The target was a DUF3558 family protein from Rhodococcus corynebacterioides, with this sequence: MAELWDPCSLPAEALEGVGVEPGVVDSTDEVLEPSARWRTCSFRGSNSVRWTIYSTDTSYADVRTSPSAREPRDTNIGDRDAVIYKGPADPVLAECFVALPTSTGAVELKIADTDGEADWLELCTRAESTARALLPYLPR

The starting design was a 69-residue minibinder: MEKVIKLYKIYQRLAEENDDVGFQHSFSDIMELLKDALETDDEEERKIYQEIYEDVLEIYAEFVKEMEQ

Co-folded model of the target and the binder:
Amino acid sequence: MAELWDPCSLPAEALEGVGVEPGVVDSTDEVLEPSARWRTCSFRGSNSVRWTIYSTDTSYADVRTSPSAREPRDTNIGDRDAVIYKGPADPVLAECFVALPTSTGAVELKIADTDGEADWLELCTRAESTARALLPYLPR
Amino acid sequence: MEKVIKLYKIYQRLAEENDDVGFQHSFSDIMELLKDALETDDEEERKIYQEIYEDVLEIYAEFVKEMEQ
Repeated sequence: MAELWDPCSLPAEALEGVGVEPGVVDSTDEVLEPSARWRTCSFRGSNSVRWTIYSTDTSYADVRTSPSAREPRDTNIGDRDAVIYKGPADPVLAECFVALPTSTGAVELKIADTDGEADWLELCTRAESTARALLPYLPR
Repeated sequence: MEKVIKLYKIYQRLAEENDDVGFQHSFSDIMELLKDALETDDEEERKIYQEIYEDVLEIYAEFVKEMEQ
């Protein structure tokens, strides 16, 4: 039985290197019974910025074609295939995602501005940059 | 209050659809806002947020159970 990678297992040194506060802000494992299909960990950034990392056995193809993935753009992070996409057009949160395939499904990194004030071109640039920096720590 | 109610309605709608990815994203979104919202000094608001929080968790558990069958 393959276990999903736990995004809360990221070491503090990796998080500090990308300007994310070390320590878990929220984890699905802490609030709910562990899911076989999704593991999630949220981290605090500066001000109103929040980071969430997802690990799922949902296929990369299904993630990138989800109706919720707006304006997907295929790219590469290092030597790995990736997709960058916007979150909902909902004015409550400004969100950008970077998703990468893994041997068990996919991993996603989300940056969100909970005040809804950030430009998502800026958020997507930060998400891509952060994914590149975290790449050595992400599952293959 | 308005942000939480708006996300909660979106979350409830996604729980009735076949978009597992969108549902999981919306869960994270509503939980992020509820975590801050529950710290309000207004007792009437806190009670409303607490009721939403409990319902969000209940919906999540039911959704995950159905998807894992």

The site centred on target strands bearing aromatic residues (W38, Y54, Y85, F97) and charged ones (R44, R50, E95, E108, K110). Around them lay target loops carrying V31 to R37, S66 to S68, D90 to L93, and T114. The binder laid its second helix across the strands, while its first and third helices reached the loops.

All structures and outcomes here were predicted by a model, and though plausible, none was checked by experiment. Each design was made from, and compared with, the best one so far, called the baseline.

## Design 1: K6Q and E32D

With K6Q in helix 1 and E32D in helix 2, predicted affinity fell sharply. K6 had formed a salt bridge with target D90 and rested on V92, while E32 had paired with target R50 and hydrogen-bonded to S42. Glutamine removes a charge and aspartate shortens the reach, but the model found no reliable pose, so neither change could be singled out.

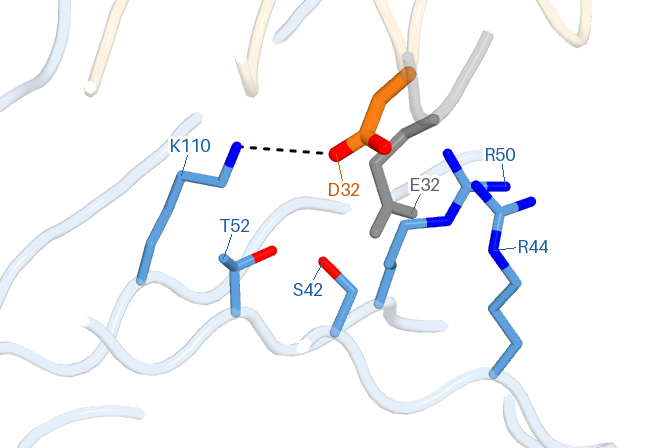
E32D near target S42, R50 and K110, with the old side chain gray, the new one orange and target residues blue. The close-ups each come from a single predicted structure, whose polar contacts are dashed; the text goes by what most predictions agree on, which may be fewer bonds.

## Design 2: L33T and E68R

L33T in helix 2 and E68R in the C-terminal tail left the score about level. The smaller threonine gave up leucine's contact with target T114. Arginine exchanged a hydrogen bond to the backbone of target A36 for a salt bridge with E33 and a hydrogen bond to S35. Gains and losses may have cancelled, and the baseline stood.

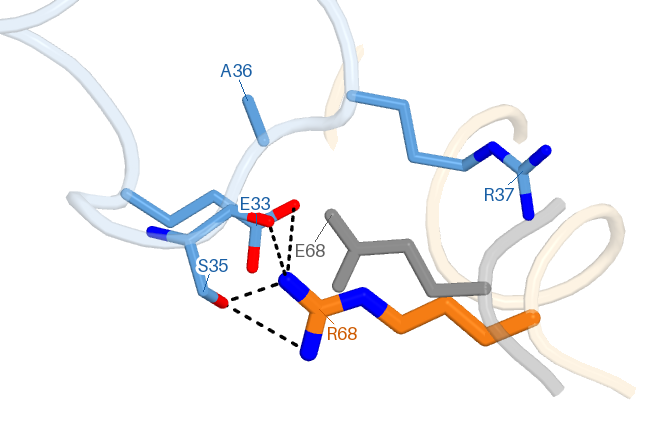
E68R beside target E33, S35, A36 and R37.

## Design 3: G22E and S28T

The calculation had no clear preference when helix 2 received G22E and S28T. Glutamate lay against target P67 and S68, filling space beside a loop that glycine had only grazed, but binder D19 lost its hold on that loop. Threonine kept serine's hydrogen bond to target Y54 and also reached T52 and K110. Neither change was kept.

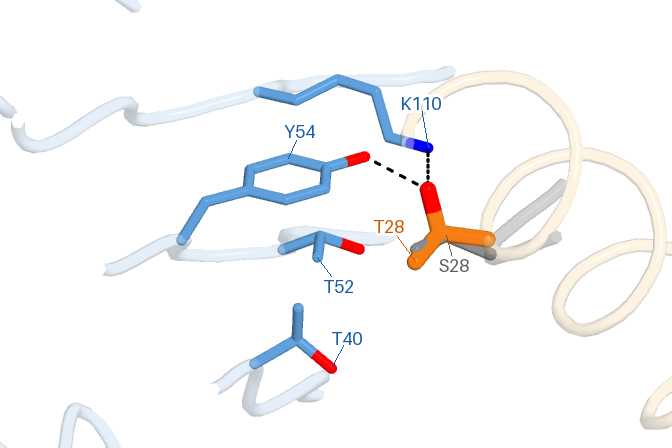
S28T among target T40, T52, Y54 and K110.

## Design 4: K6E and K65R

Combining K6E in helix 1 with K65R in helix 3 was inferior by the score. Position 65 had no lasting contact before or after. Glutamate at 6 lost lysine's contacts with target D90 and V92, the pose shifted, and binder K3 and L7 also left V92. Repulsion from target D90 was a plausible cause, though K6E was not tested alone.

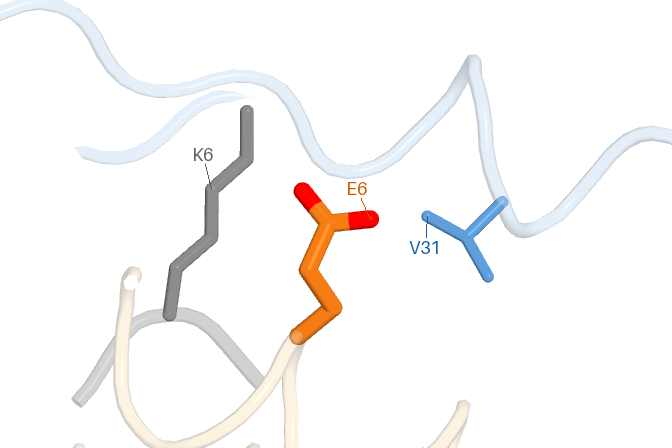
K6E near target V31, with the old binder overlaid on the new pose.

## Design 5: D29E

D29E, in the middle of helix 2, was strongly disfavored by the calculation. Aspartate had sat against target L93, bridging to K110 while lying close to the negative E95. With glutamate, no dependable pose emerged. Since the charge was unchanged, the extra methylene probably did not fit this closely spaced group of residues.

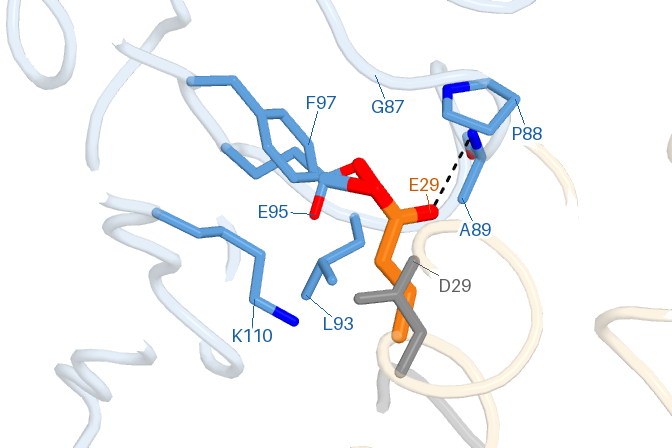
D29E surrounded by target L93, E95, F97 and K110.

## Design 6: D19N and E68M

Predicted affinity hardly moved with D19N, in the loop before helix 2, and E68M in the tail. Asparagine retained the hydrogen bond to target S68 but lost aspartate's contacts with S66 and P67. Methionine found no stable partner. The charge at 19 and the tail's bond to target A36 both seemed dispensable, and the baseline remained.

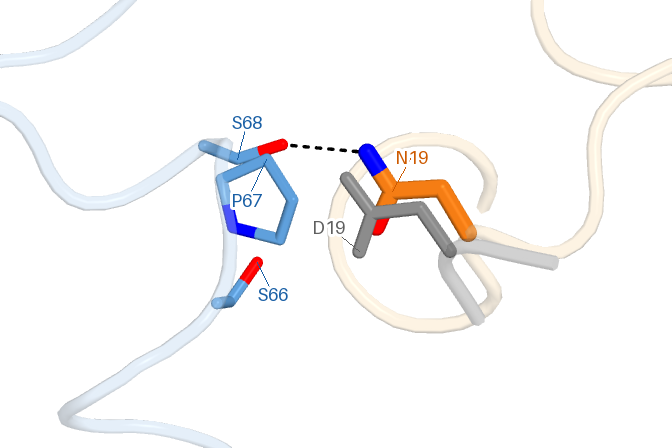
D19N next to target S66, P67 and S68.

## Design 7: L57V

L57V in helix 3 was neither favored nor disfavored, and was not adopted. Leucine had touched target V31 and L32, whereas the shorter valine reached only L32. Binder K6 also lost its salt bridge to target D90, suggesting that neither lost contact was essential.

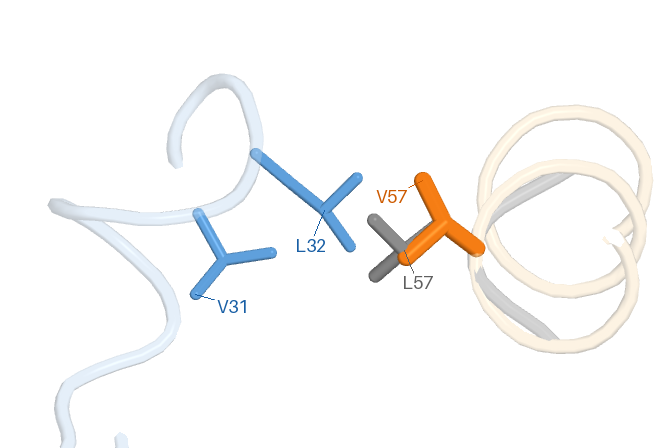
L57V facing target V31 and L32.

## Design 8: L7S and Q24N

L7S in helix 1, together with Q24N in helix 2, proved far inferior by the score. L7 had covered target V92 and L93, and Q24 had lain against target W38. Serine puts a polar group by a hydrophobic patch, and asparagine has less reach than glutamine. Either could have mattered, as the model could not place this binder with confidence.

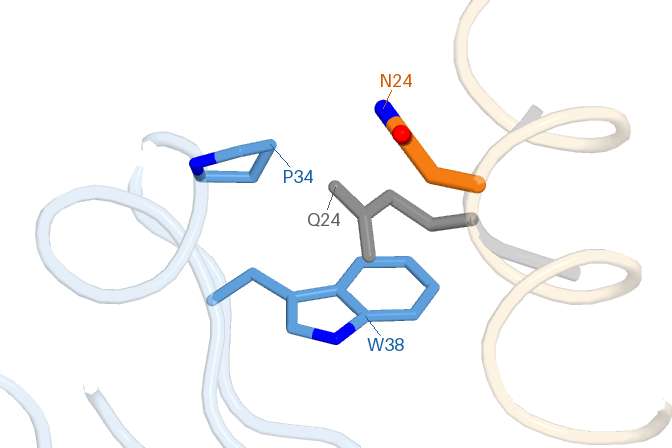
Q24N near target P34 and W38.

## Design 9: E68W

Predicted affinity rose with E68W in the tail. In place of glutamate's hydrogen bond to the backbone of target A36, the indole ring lay against S35, R37 and W38. A broad aromatic surface suits arginine and tryptophan neighbours, which may explain a gain that arginine and methionine had not delivered. Binder D20 lost contact with target W38, while helix 1 reached target P88 and A89. This design became the baseline.

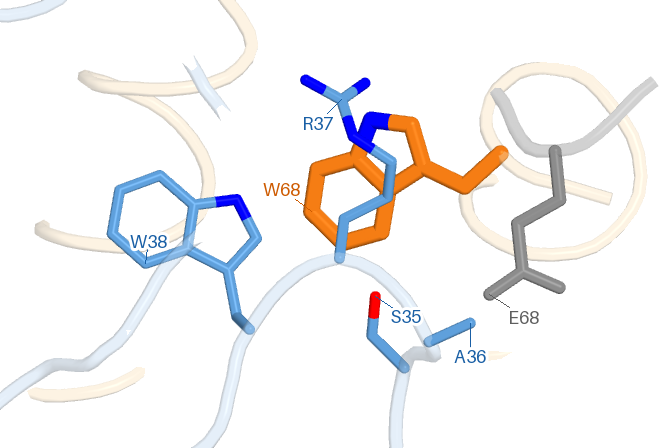
E68W alongside target S35, A36, R37 and W38.

## Design 10: V21I and Y60E

The calculation disfavored V21I in helix 2 paired with Y60E in helix 3. Isoleucine kept valine's contacts with target W38, V63 and S66 and added T58. Glutamate lay against target L32, whereas tyrosine had only brushed S35. Crowding at 21 or a charge beside leucine could have been responsible, and helix 1 also lost some contacts.

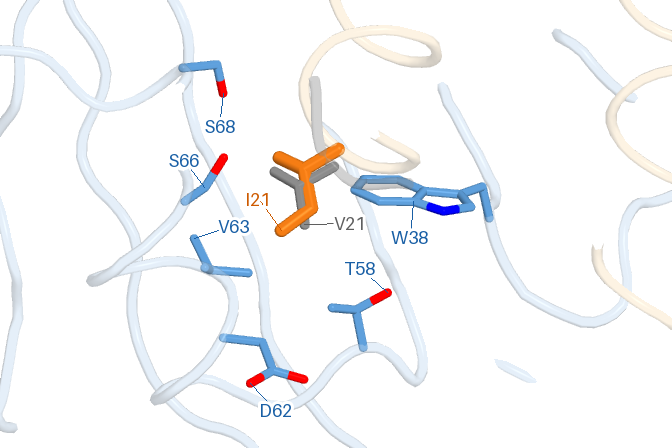
V21I among target W38, T58, V63 and S66.

## Design 11: G22V and S26D

G22V and S26D, both in helix 2, made little difference to predicted affinity. Valine met target P67 and S68, much as glutamate had. Serine had skimmed target P88, and aspartate found no regular partner. Again, extra contact at 22 brought no evident benefit, and the baseline was retained.

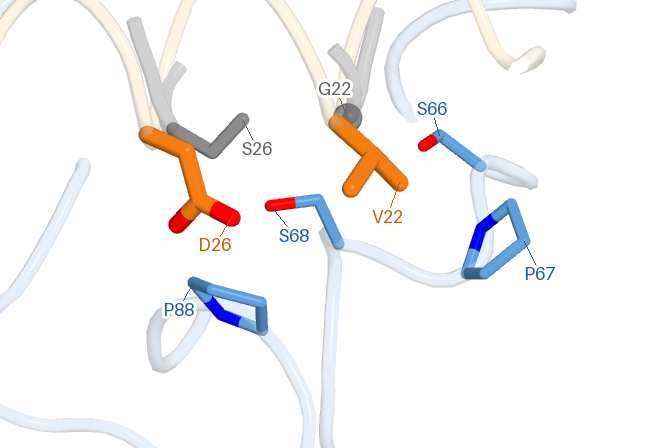
G22V and S26D near target S66, P67, S68 and P88.

## Design 12: D19Y

D19Y, in the loop before helix 2, lowered predicted affinity. Aspartate had hydrogen-bonded to target S66 and S68 and touched P67, but tyrosine made no sustained contact. Binder L7 also slipped off target A89 and L93. Given that asparagine had been tolerated, this spot appeared to suit a small polar side chain.

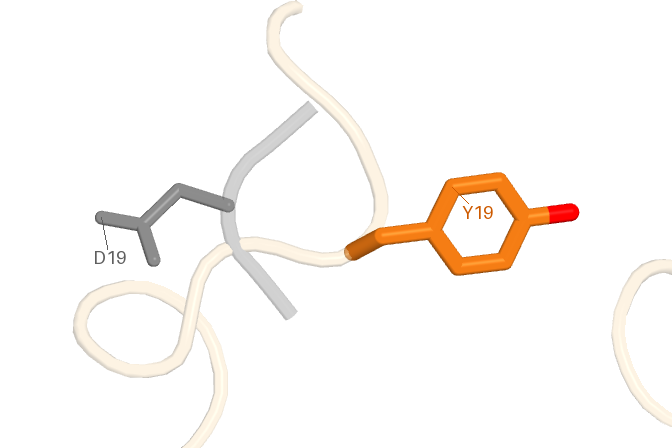
D19Y with the old binder overlaid on the new pose, where no target residue is close enough to be drawn.

## Design 13: E32T and D36E

E32T and D36E, a turn apart in helix 2, were together superior by the score. Threonine still rested on target R50, without glutamate's salt bridge or its hydrogen bond to S42. Glutamate at 36 preserved aspartate's salt bridges with target R44 and R50. Elsewhere, binder F27 gained target T28 and V31, and binder K35 paired with target E30, while helix 1 left P88 and A89. Helix 2 may have seated better, though the credit could not be divided. Both changes joined E68W in the baseline.

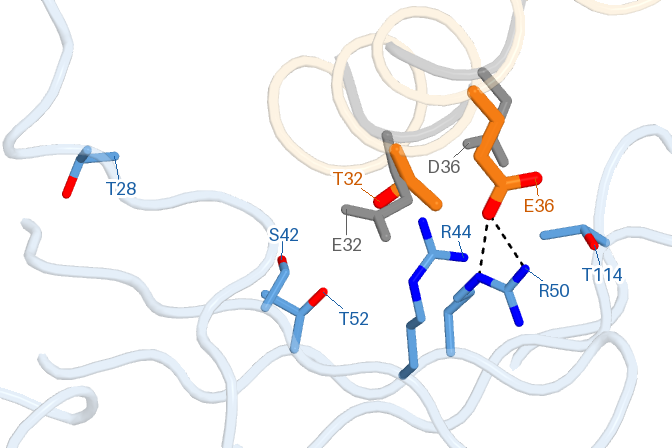
E32T and D36E facing target S42, R44, R50 and T52.

## Design 14: Y60S

After Y60S in helix 3, predicted affinity dropped steeply. In this baseline, tyrosine had leaned on target V31, while serine scarcely reached L32. Binder F27 lost target T28, and binder D19 lost contacts with target P67 and S68. The ring probably helped brace the wider interface, a reading consistent with the decline in the design carrying Y60E.

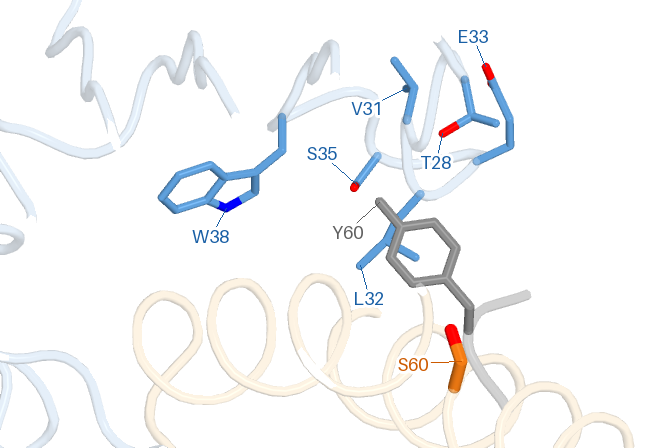
Y60S near target V31, L32, E33 and S35.

## Design 15: G22D and M31R

The design with G22D and M31R in helix 2 was heavily disfavored. Aspartate added contacts with target P67 and S68, including hydrogen bonds. Arginine kept methionine's contact with target D26, adding a salt bridge to it and a hydrogen bond to the backbone of S27. These local gains did not explain the result. Helix 1 did shift, with binder K9 and I10 replacing K3 and L7 on target V92.

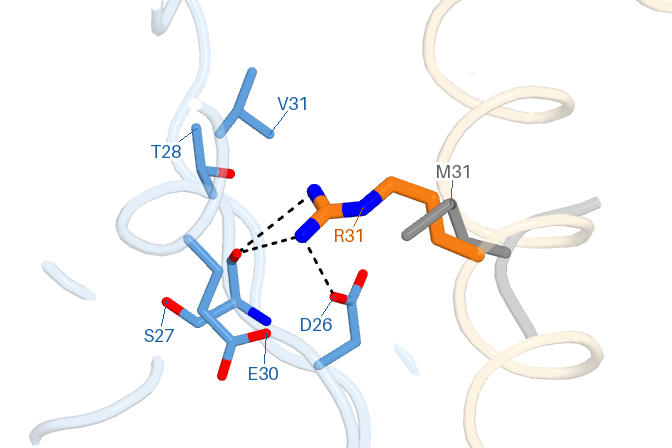
M31R beside target D26, S27, T28 and E30.

## Design 16: L7Y

By the score, L7Y in helix 1 was greatly inferior. Leucine had touched both target V92 and L93, but tyrosine touched only L93, and binder K3 and K6 also came away from V92. The bulky ring seemed to pry helix 1 from this hydrophobic patch.

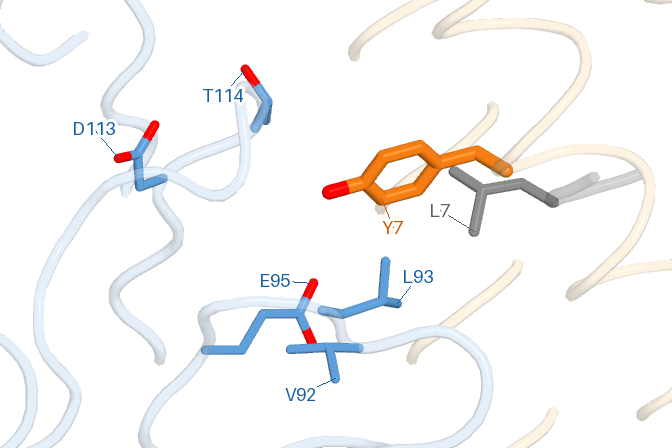
L7Y near target V92, L93, E95 and T114.

## Design 17: K3L

K3L, near the start of helix 1, left predicted affinity essentially unchanged. Lysine had rested on target V92 and hydrogen-bonded to the backbone of T114. Leucine lay against target V92, L93 and T114, apparently an even trade of polar for nonpolar contact. The baseline kept its lysine.

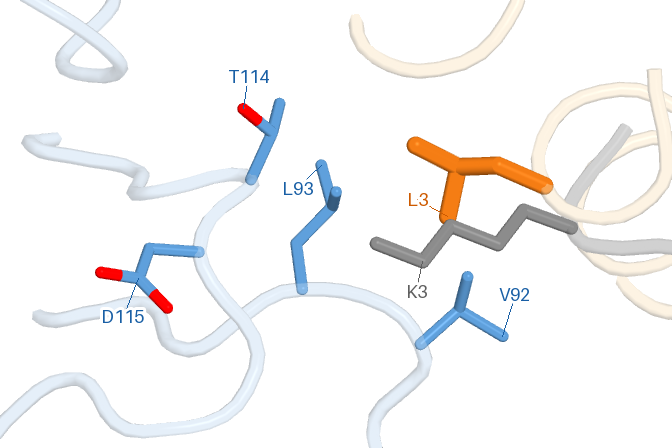
K3L among target V92, L93, T114 and D115.

## Design 18: L7A

L7A in helix 1 scored about the same as the baseline and was set aside. Alanine lost target L93 but stayed on V92. Position 7 thus seemed to tolerate shrinking far better than enlargement. Size alone therefore seemed unlikely to explain the earlier result with L7S and Q24N, leaving serine's polarity or the other change as candidates.

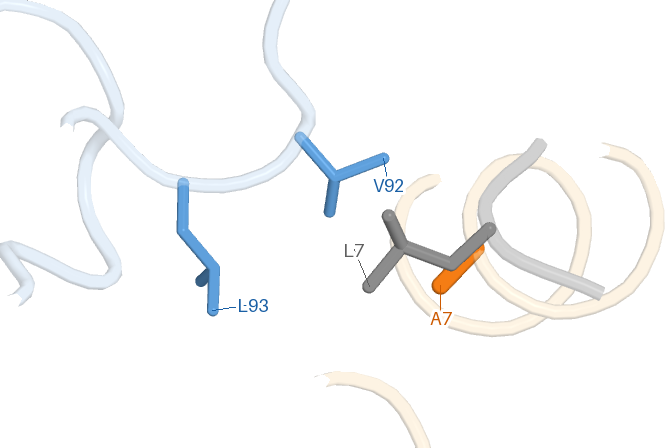
L7A facing target V92 and L93.

## Design 19: W68N

The calculation disfavored W68N in the tail. Asparagine hydrogen-bonded to the backbone of target P34 and A36, and binder D20 regained target W38, but the ring's packing against S35, R37 and W38 was gone. This supported the inference that broad surface contact was worth more here than polar bonds.

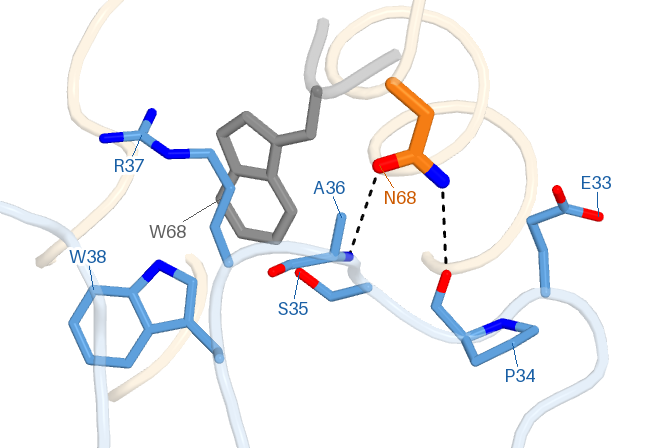
W68N beside target P34, S35, A36, R37 and W38.

## What the target favors

The best design overall was design 13, which carried E32T, D36E and E68W and was far superior to the start by the score. Its sequence was: MEKVIKLYKIYQRLAEENDDVGFQHSFSDIMTLLKEALETDDEEERKIYQEIYEDVLEIYAEFVKEMWQ

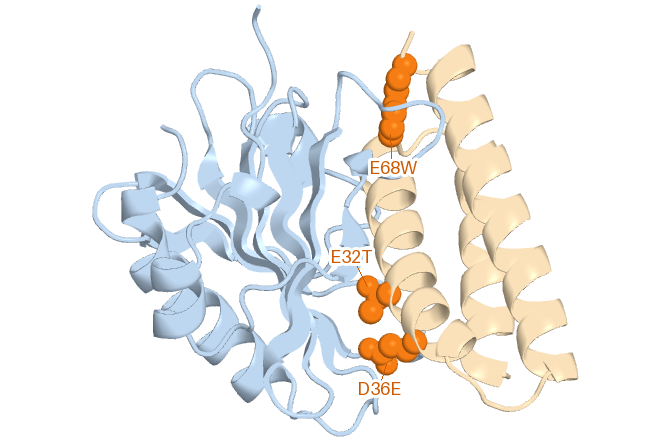
The final complex, with the target pale blue, the binder pale orange and side chains that differ from the start as orange spheres.

The predictions favored a binder built around helix 2, with V21, Q24, H25 and S28 covering the target's aromatic patch of W38, Y54, Y85 and F97, although these positions were never changed alone. They favored a short acid at 29 beside target K110, and threonine at 32 combined with glutamate at 36 facing target R44 and R50.

At the edges, they favored tryptophan at 68 against target S35, R37 and W38, tyrosine at 60 against V31, a small polar residue at 19 by S66 and S68, and a small or medium nonpolar residue at 7 on V92. Position 3 accepted lysine or leucine, and position 57 leucine or valine.

The clearest things to avoid, by the calculation, were a longer acid at 29, tyrosine at 7 or 19, and a small polar residue in place of the rings at 60 or 68. An acid at 6 was also suspect, and added salt bridges or hydrogen bonds did not by themselves raise predicted affinity.